User: The target is a GYD domain-containing protein from Bauldia sp.: MIFITQGRYTEHAMEGMLAKPEDRTPALNQLLERAGARLIDAYWTMGESDFLVIVEAENEHEWMKVLALTASTGGLCDLKTMVAISTADGKKAFEGAKALKESFHPAGED

The starting minibinder is: MTRDEARDALRELGFDDEADELYDEVSEDVSEEELELFIIFAQAYLVAGESRDDALEAARRALDAS

Computed backbone of the complex, before any changes:
Amino acid sequence: MIFITQGRYTEHAMEGMLAKPEDRTPALNQLLERAGARLIDAYWTMGESDFLVIVEAENEHEWMKVLALTASTGGLCDLKTMVAISTADGKKAFEGAKALKESFHPAGED
Amino acid sequence: MTRDEARDALRELGFDDEADELYDEVSEDVSEEELELFIIFAQAYLVAGESRDDALEAARRALDAS
């Protein structure tokens, strides 16, 4: 399953990152591998959120473990998560919905 | 997690000195489960934007609490 999580860093975390700038993707990749998850992409963002990550995980339970553990450190806040599907899978979902709709008949039509 | 795996993980995170210390300390009864806990906390704190010193402190506390 694909999950998209946005969030913010606390002031404490931002101070630490400014003091020693580094790419923390290796730590993220290692942690995700423990949960059977894979990083699709990660971004710094501007505005209401500070970051956006796109991951593939088996299910919401596995992804929630990663979120709970990292949030428990106190460096993250305002986490928001969406479940996503590819545009190709979206087409398949609409094809399924169309087939389901076509199986319905108004009363008295037959 | 084996000692070799833990050392390699720490080196990839940029904790080379700590990786060597952990690998060379044969007198401590550190189980493979305890090594995994240490690495998990280091990873989680780094991912959350905490300083490297805070990440190591958290990992050491997790090891002592286990």

Where do they meet?

Model: Mainly where the binder's third helix and the following loop lie against a largely helical target surface. That surface has nonpolar A27, L28, L31 and L69, along with polar E22, R24, Q30, R34 and T73. All structures and binding effects here are computed predictions, not measurements.

User: The first step changes the binder's third helix: Q to L at position 43 and L to Y at position 46. Q43 hydrogen-bonds to target Q30 and R34 and touches L31; L46 touches target A27 and bonds to R24 through its backbone. Is this variant a weaker or stronger partner?

Model: Much stronger, the predictions say, and it becomes the current lead. L43 rests against target A27, Q30 and L31. Y46 keeps its predecessor's contacts, lies along target E22 and R24, and hydrogen-bonds to E22. Better nonpolar packing and the added bond may both help, but their shares can't be separated.

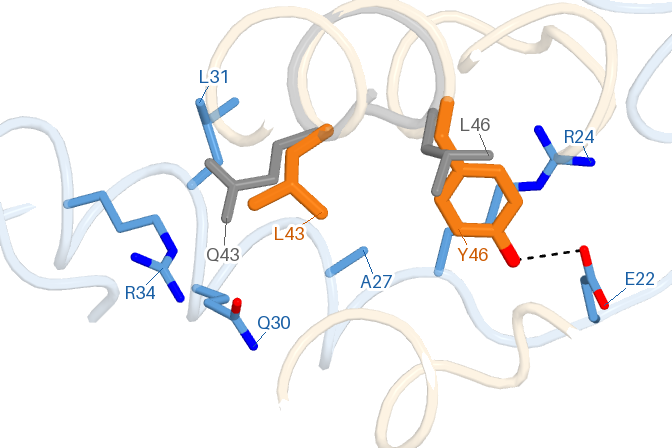
Q to L at position 43 and L to Y at position 46 near target E22, R24, A27, Q30, L31 and R34, with old side chains gray, new ones orange and target residues blue. Throughout, dashed lines are the polar contacts of just the one model drawn; the description keeps to bonds found in a majority of the models.

User: Next is Y to D at position 46, replacing that ring beside target E22, R24 and A27. Should I expect binding to stay intact or change?

Model: Expect a large change for the worse, so Y46 stays. D46 forms a salt bridge with target R24, but gives up the ring and puts a negative charge near E22, which probably costs more than the bridge returns.

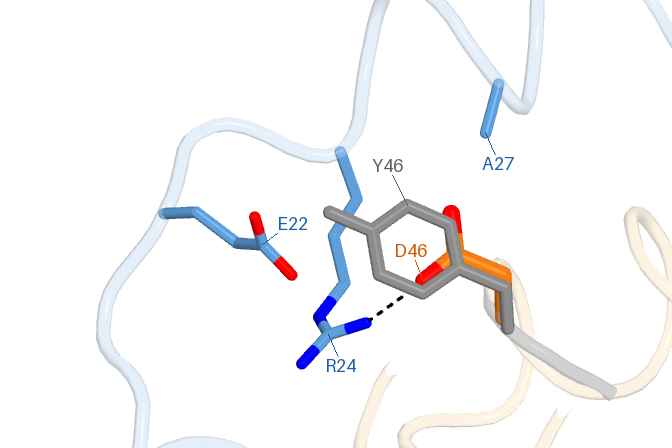
Y to D at position 46, with target E22, R24 and A27.

User: Take A to E at position 48, where the third helix ends against target T73 and L76. Which way does binding move, if at all?

Model: Neither way in the model, and the substitution isn't kept. E48 hydrogen-bonds to target T73 and touches G75 and L76, while binder L43 and A44 each lose a contact. The gains and losses may cancel.

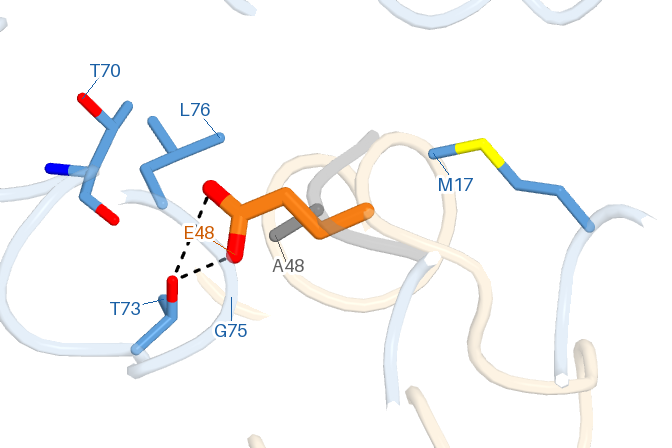
A to E at position 48, with target T70, T73, G75 and L76.

User: Now L to V at position 13, I to L at position 39 and Y to W at position 46. L13, in the first helix, touches target P26, A27 and Q30; I39 touches R34; Y46 bonds to E22. Is the binder stickier?

Model: Yes, it is predicted to be stickier, and all three enter the current lead. V13 keeps target P26 and A27, and L39 keeps R34. W46 lies along E22 and R24, without the bond to E22 or the A27 contact. These contacts don't explain the gain.

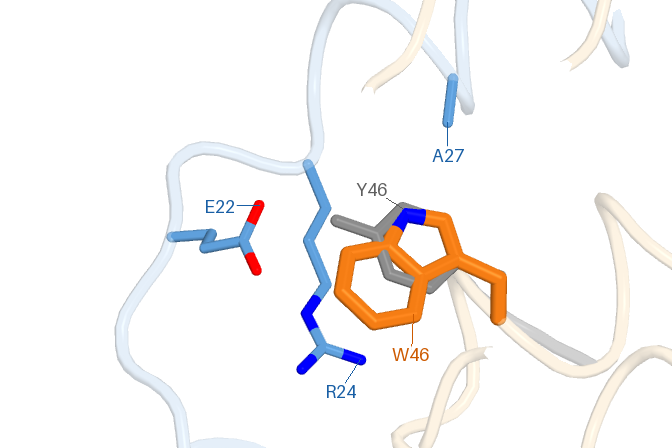
Y to W at position 46, with target E22, R24 and A27.

User: Y45 rests against target T73. Does Y to L at position 45 damage binding?

Model: It does; predicted binding suffers badly, so Y45 stays. L45 still touches target T73, leaving the cause unclear. The ring may cover that surface better or support the binder's own fold.

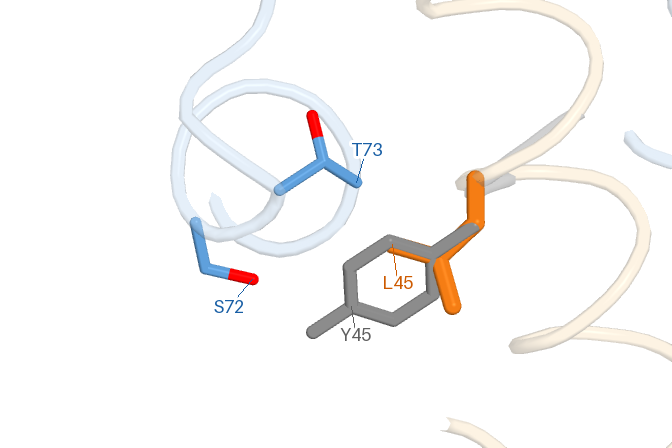
Y to L at position 45, with target S72 and T73.

User: Consider A to V at position 9, A to S at position 44 and A to G at position 48. A9's backbone bonds to target Q30, A44 touches L31 and L69, and A48 touches T73. Is this an upgrade?

Model: No, a predicted downgrade, and it is dropped. V9 trades the bond for packing against target Q30, S44 keeps only L69, and G48 merely grazes its neighbours. Lost nonpolar contact or glycine's loosening of the helix could contribute, though no substitution is isolated.

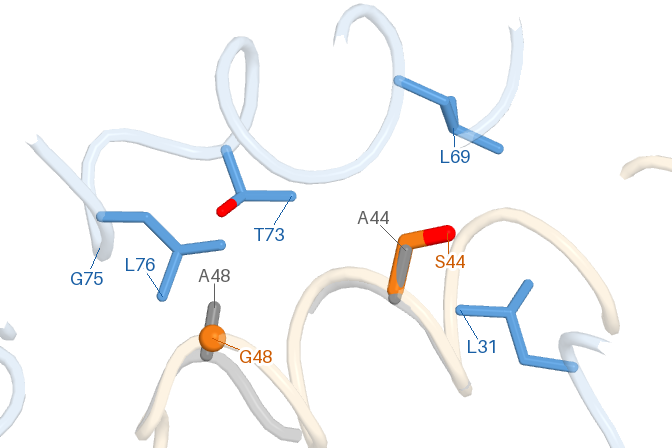
A to G at position 48 and A to S at position 44, with target L31, L69, T73, G75 and L76.

User: What about E to R at position 12 with V to A at position 13? E12 just brushes target Q30, while V13 sits on P26 and A27. Weaker or stronger?

Model: Far weaker, by prediction, so neither is kept. R12 hardly reaches target Q30 either, and binder A13 loses the snug contact with P26 and A27. That loss is a plausible cause, but the charge reversal could also matter.

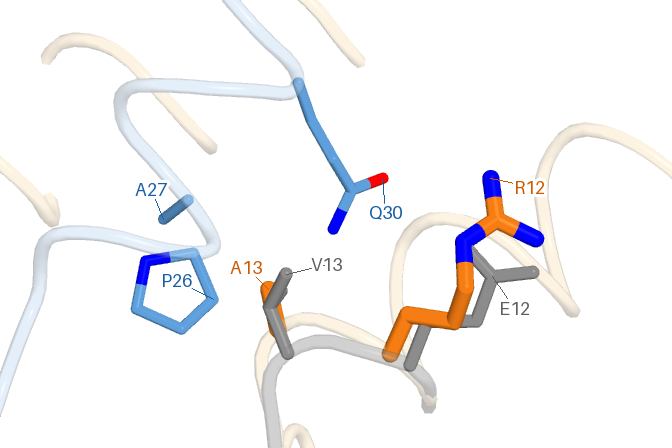
V to A at position 13 and E to R at position 12, with target P26, A27 and Q30.

User: The next step is W to Y at position 46, where W46 lies along target E22 and R24. Does binding hold or change?

Model: It changes for the better in the model, making this the current lead. Y46 restores the hydrogen bond to target E22 and the A27 contact, and binder G49 gains a backbone bond to R24. Tyrosine's hydroxyl seems to suit this spot, and the earlier gain with W46 probably came from V13, L39 or both.

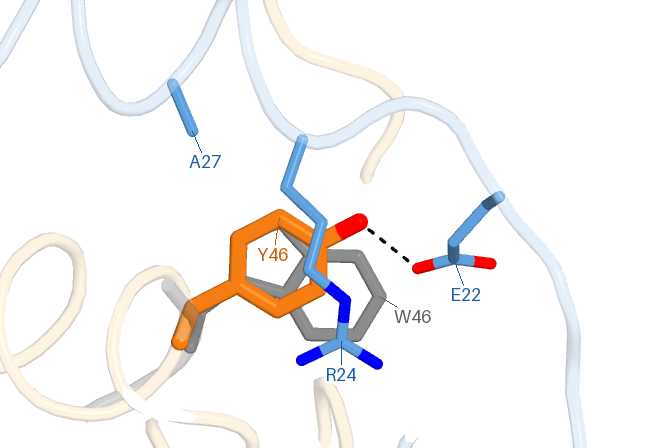
W to Y at position 46, with target E22, R24 and A27.

User: Now L to Q at position 39, L to E at position 43 and R to H at position 52. L39 touches target R34; L43 touches A27, Q30 and L31; R52, in the fourth helix, pairs with E22 near K20. Which direction does binding take?

Model: Sharply downward, as computed, and the set is discarded. E43 forms a salt bridge with target R34 but abandons leucine's packing. Q39 scarcely reaches R34, and H52 has no lasting target contact. One new bridge apparently can't offset these combined losses.

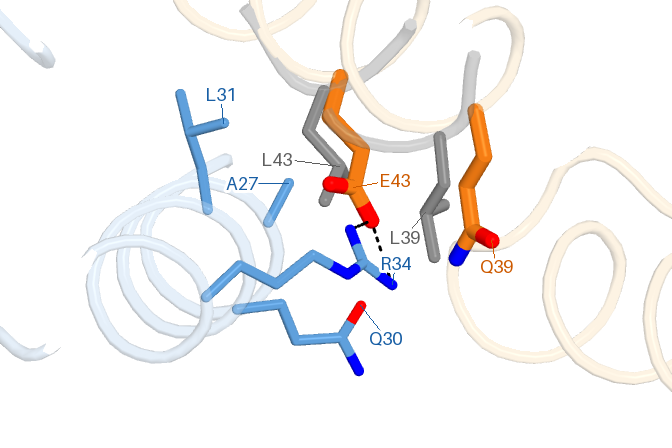
L to E at position 43 and L to Q at position 39, with target A27, Q30, L31 and R34.

User: I40 touches target R34, and the loop residue E50 bonds to R24 through its backbone. Do I to V at position 40 and E to Y at position 50 make the binder stickier?

Model: No, it is predicted to be about equally sticky, so the current lead stands. Both contacts survive, and Y50 also touches target T73 and bonds to its backbone, with no evident net benefit.

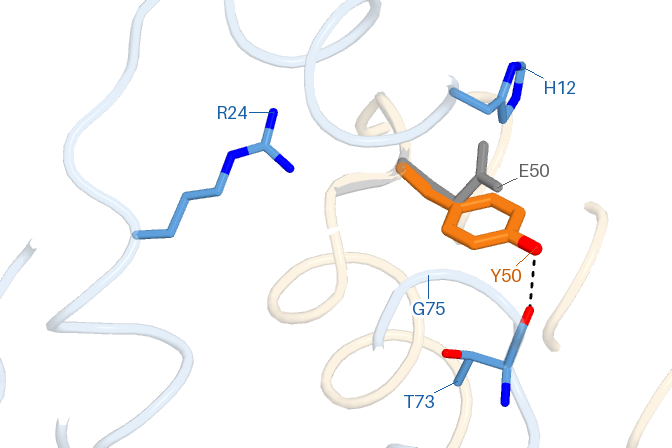
E to Y at position 50, with target H12, R24, T73 and G75.

User: Assess whether L to I at position 43, Y to H at position 46 and E to R at position 50 damage binding. L43 sits on target A27, Q30 and L31, Y46 bonds to E22, and E50's backbone bonds to R24.

Model: They do; modelled binding suffers heavily, and none is kept. I43 has the same neighbours. H46 bonds to target R24 in place of E22 and loses A27. R50 shifts to target T73 and G75, and the backbone bonds from binder positions 49 and 50 to R24 vanish. Disruption around R24 is a likely contributor, though the blame can't be divided.

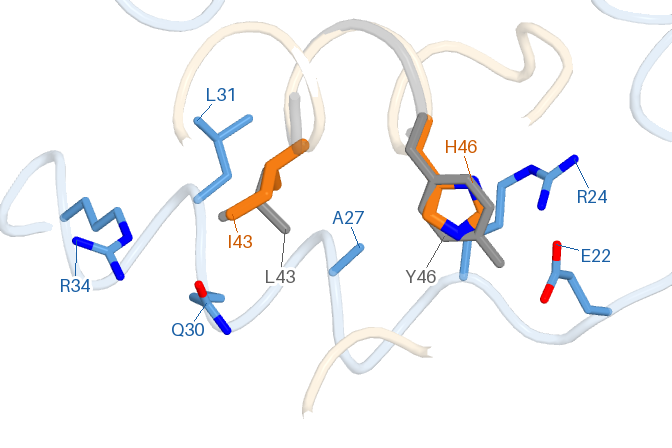
Y to H at position 46 and L to I at position 43, with target E22, R24, A27, Q30, L31 and R34.

User: Take Y to L at position 45, G to S at position 49 and E to V at position 50. Y45 touches target T73, and both loop residues bond to R24 through their backbones. An upgrade?

Model: No, a steep predicted downgrade, also dropped. L45 and S49 keep those contacts, but V50 only skims target R24. L45 was already costly alone, so this says little about the loop substitutions.

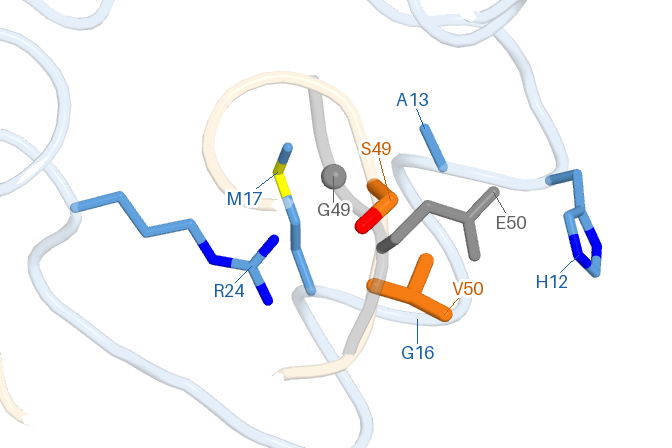
G to S at position 49 and E to V at position 50, with target H12, A13, G16, M17 and R24.

User: Next come E to W at position 36, E to I at position 50 and R to K at position 52. E36 forms a salt bridge with target R34, E50's backbone bonds to R24, and R52 pairs with E22. Weaker or stronger?

Model: Weaker, the model suggests, so the current lead stays. I50 and K52 preserve those interactions, whereas W36 makes only glancing contact with target R34. The lost salt bridge is the most visible suspect, though it isn't tested alone.

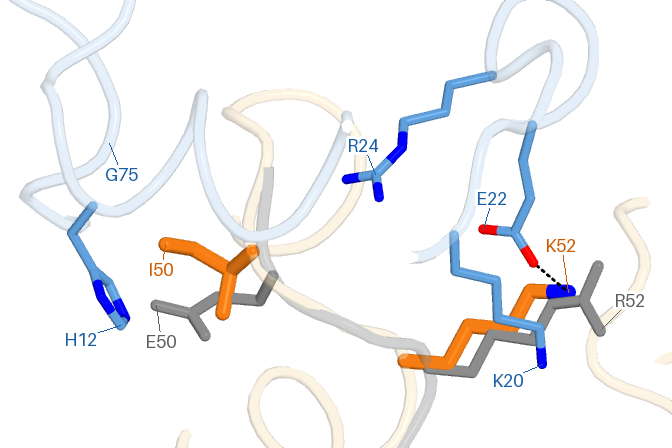
E to I at position 50 and R to K at position 52, with target H12, K20, E22, R24 and G75.

User: With only E to S at position 50, where the backbone bonds to target R24, should I expect binding to stay intact?

Model: Yes, it is predicted to stay intact, and E50 is retained. S50 makes the same bond, suggesting that the backbone matters more here than the glutamate side chain.

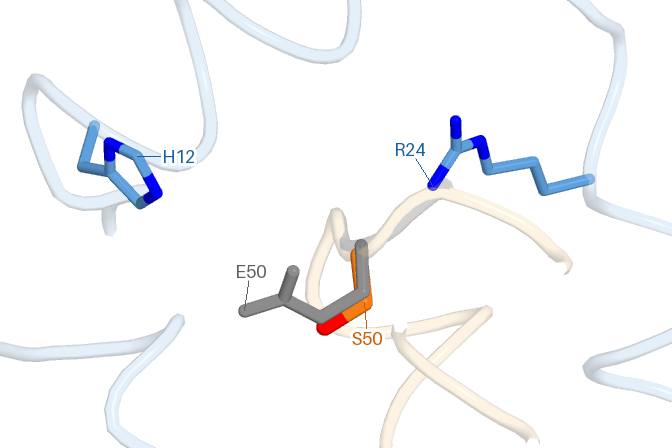
E to S at position 50, with target H12 and R24.

User: G49's backbone also bonds to target R24. Which way does G to S at position 49 move binding, if at all?

Model: Far downward in the prediction, so G49 stays. S49 touches target A13 and M17 and bonds to A13's backbone, but loses the R24 bond. That bond survived in the earlier S49 variant, so its loss may not be the whole explanation. The loop may need glycine's small size or unusual backbone angles.

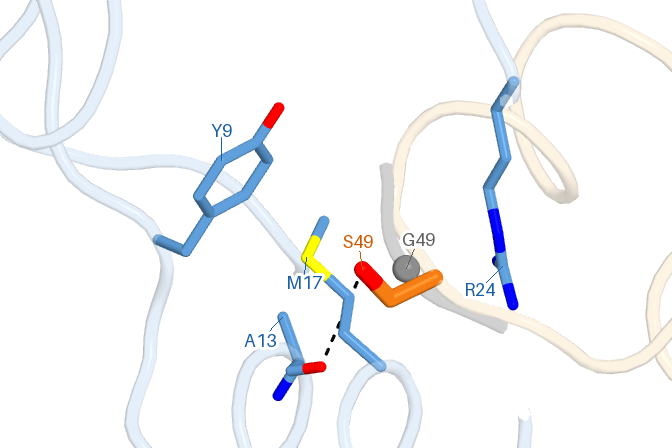
G to S at position 49, with target Y9, A13, M17 and R24.

User: A9's backbone bonds to target Q30, and I40 touches R34. Do A to Q at position 9 and I to L at position 40 make it stickier?

Model: No, it is modelled as less sticky, and both are dropped. Q9 bonds to target R34 instead, L40 moves to L31 and L69, and binder Y46 loses its packing against E22. The new contacts look reasonable, so the cause is uncertain.

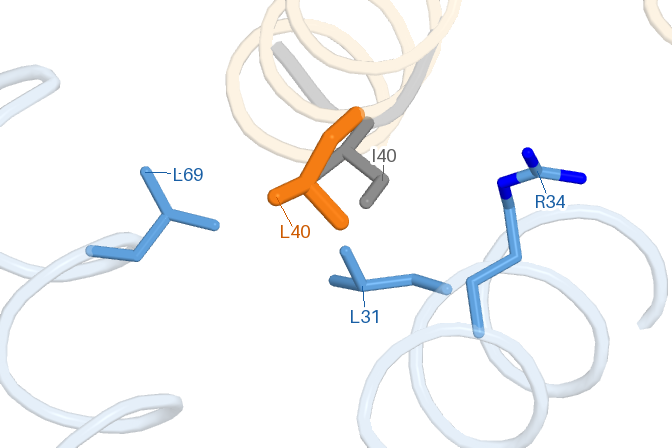
I to L at position 40, with target L31, R34 and L69.

User: L39 lies against target R34. Does L to P at position 39 damage binding?

Model: It does; computed binding falls greatly, so L39 stays. P39 makes no steady target contact, and binder E36 loses its salt bridge with R34. Proline lacks the backbone NH that a helix needs and probably distorts this one.

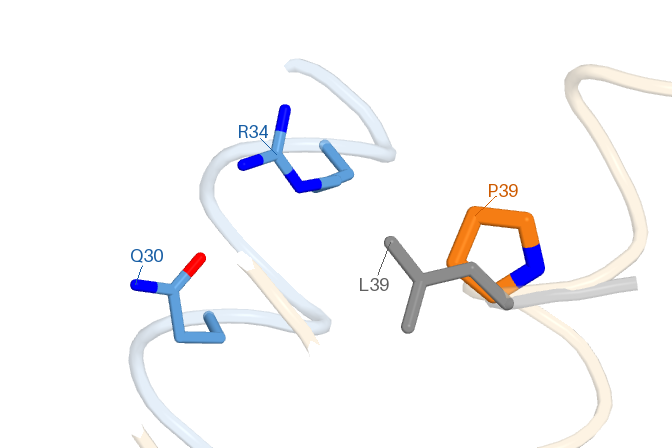
L to P at position 39, with target Q30 and R34.

User: Which design is best overall, and what does this target want?

Model: The best is the design from the eighth step: MTRDEARDALREVGFDDEADELYDEVSEDVSEEELELFLIFALAYYVAGESRDDALEAARRALDAS

It carries L to V at position 13, I to L at position 39, Q to L at position 43 and L to Y at position 46. It is predicted to bind far better than the start, with a confidently modelled interface.

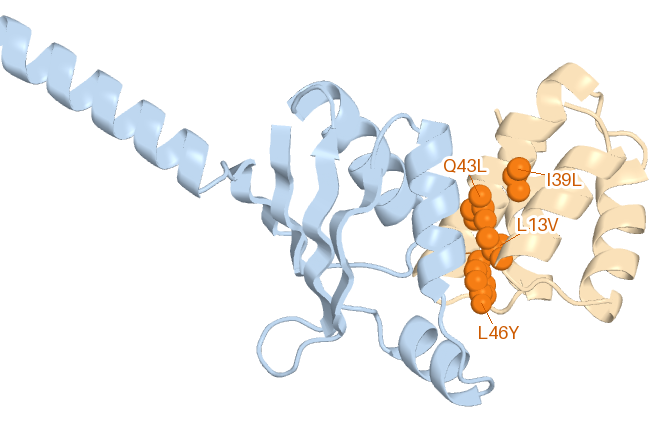
The final complex, with the target pale blue, the binder pale orange and side chains that differ from the start as orange spheres.

The predictions favor a nonpolar helix face, with binder L43 against target A27, Q30 and L31, V13 on P26 and A27, and L39 beside R34. They favor tyrosine at position 46, to lie along target R24 and bond to E22, tyrosine at 45 against T73, and glycine at 49 in the loop that holds R24. The best design also keeps salt bridges from binder E36 to target R34 and from R52 to E22, though neither is tested alone.

Binder position 50 appears to tolerate serine or tyrosine, and 48 accepts glutamate, without a predicted gain. The predictions argue against aspartate at 46, leucine at 45, serine at 49 and proline at 39, and more generally against trading close packing for a salt bridge.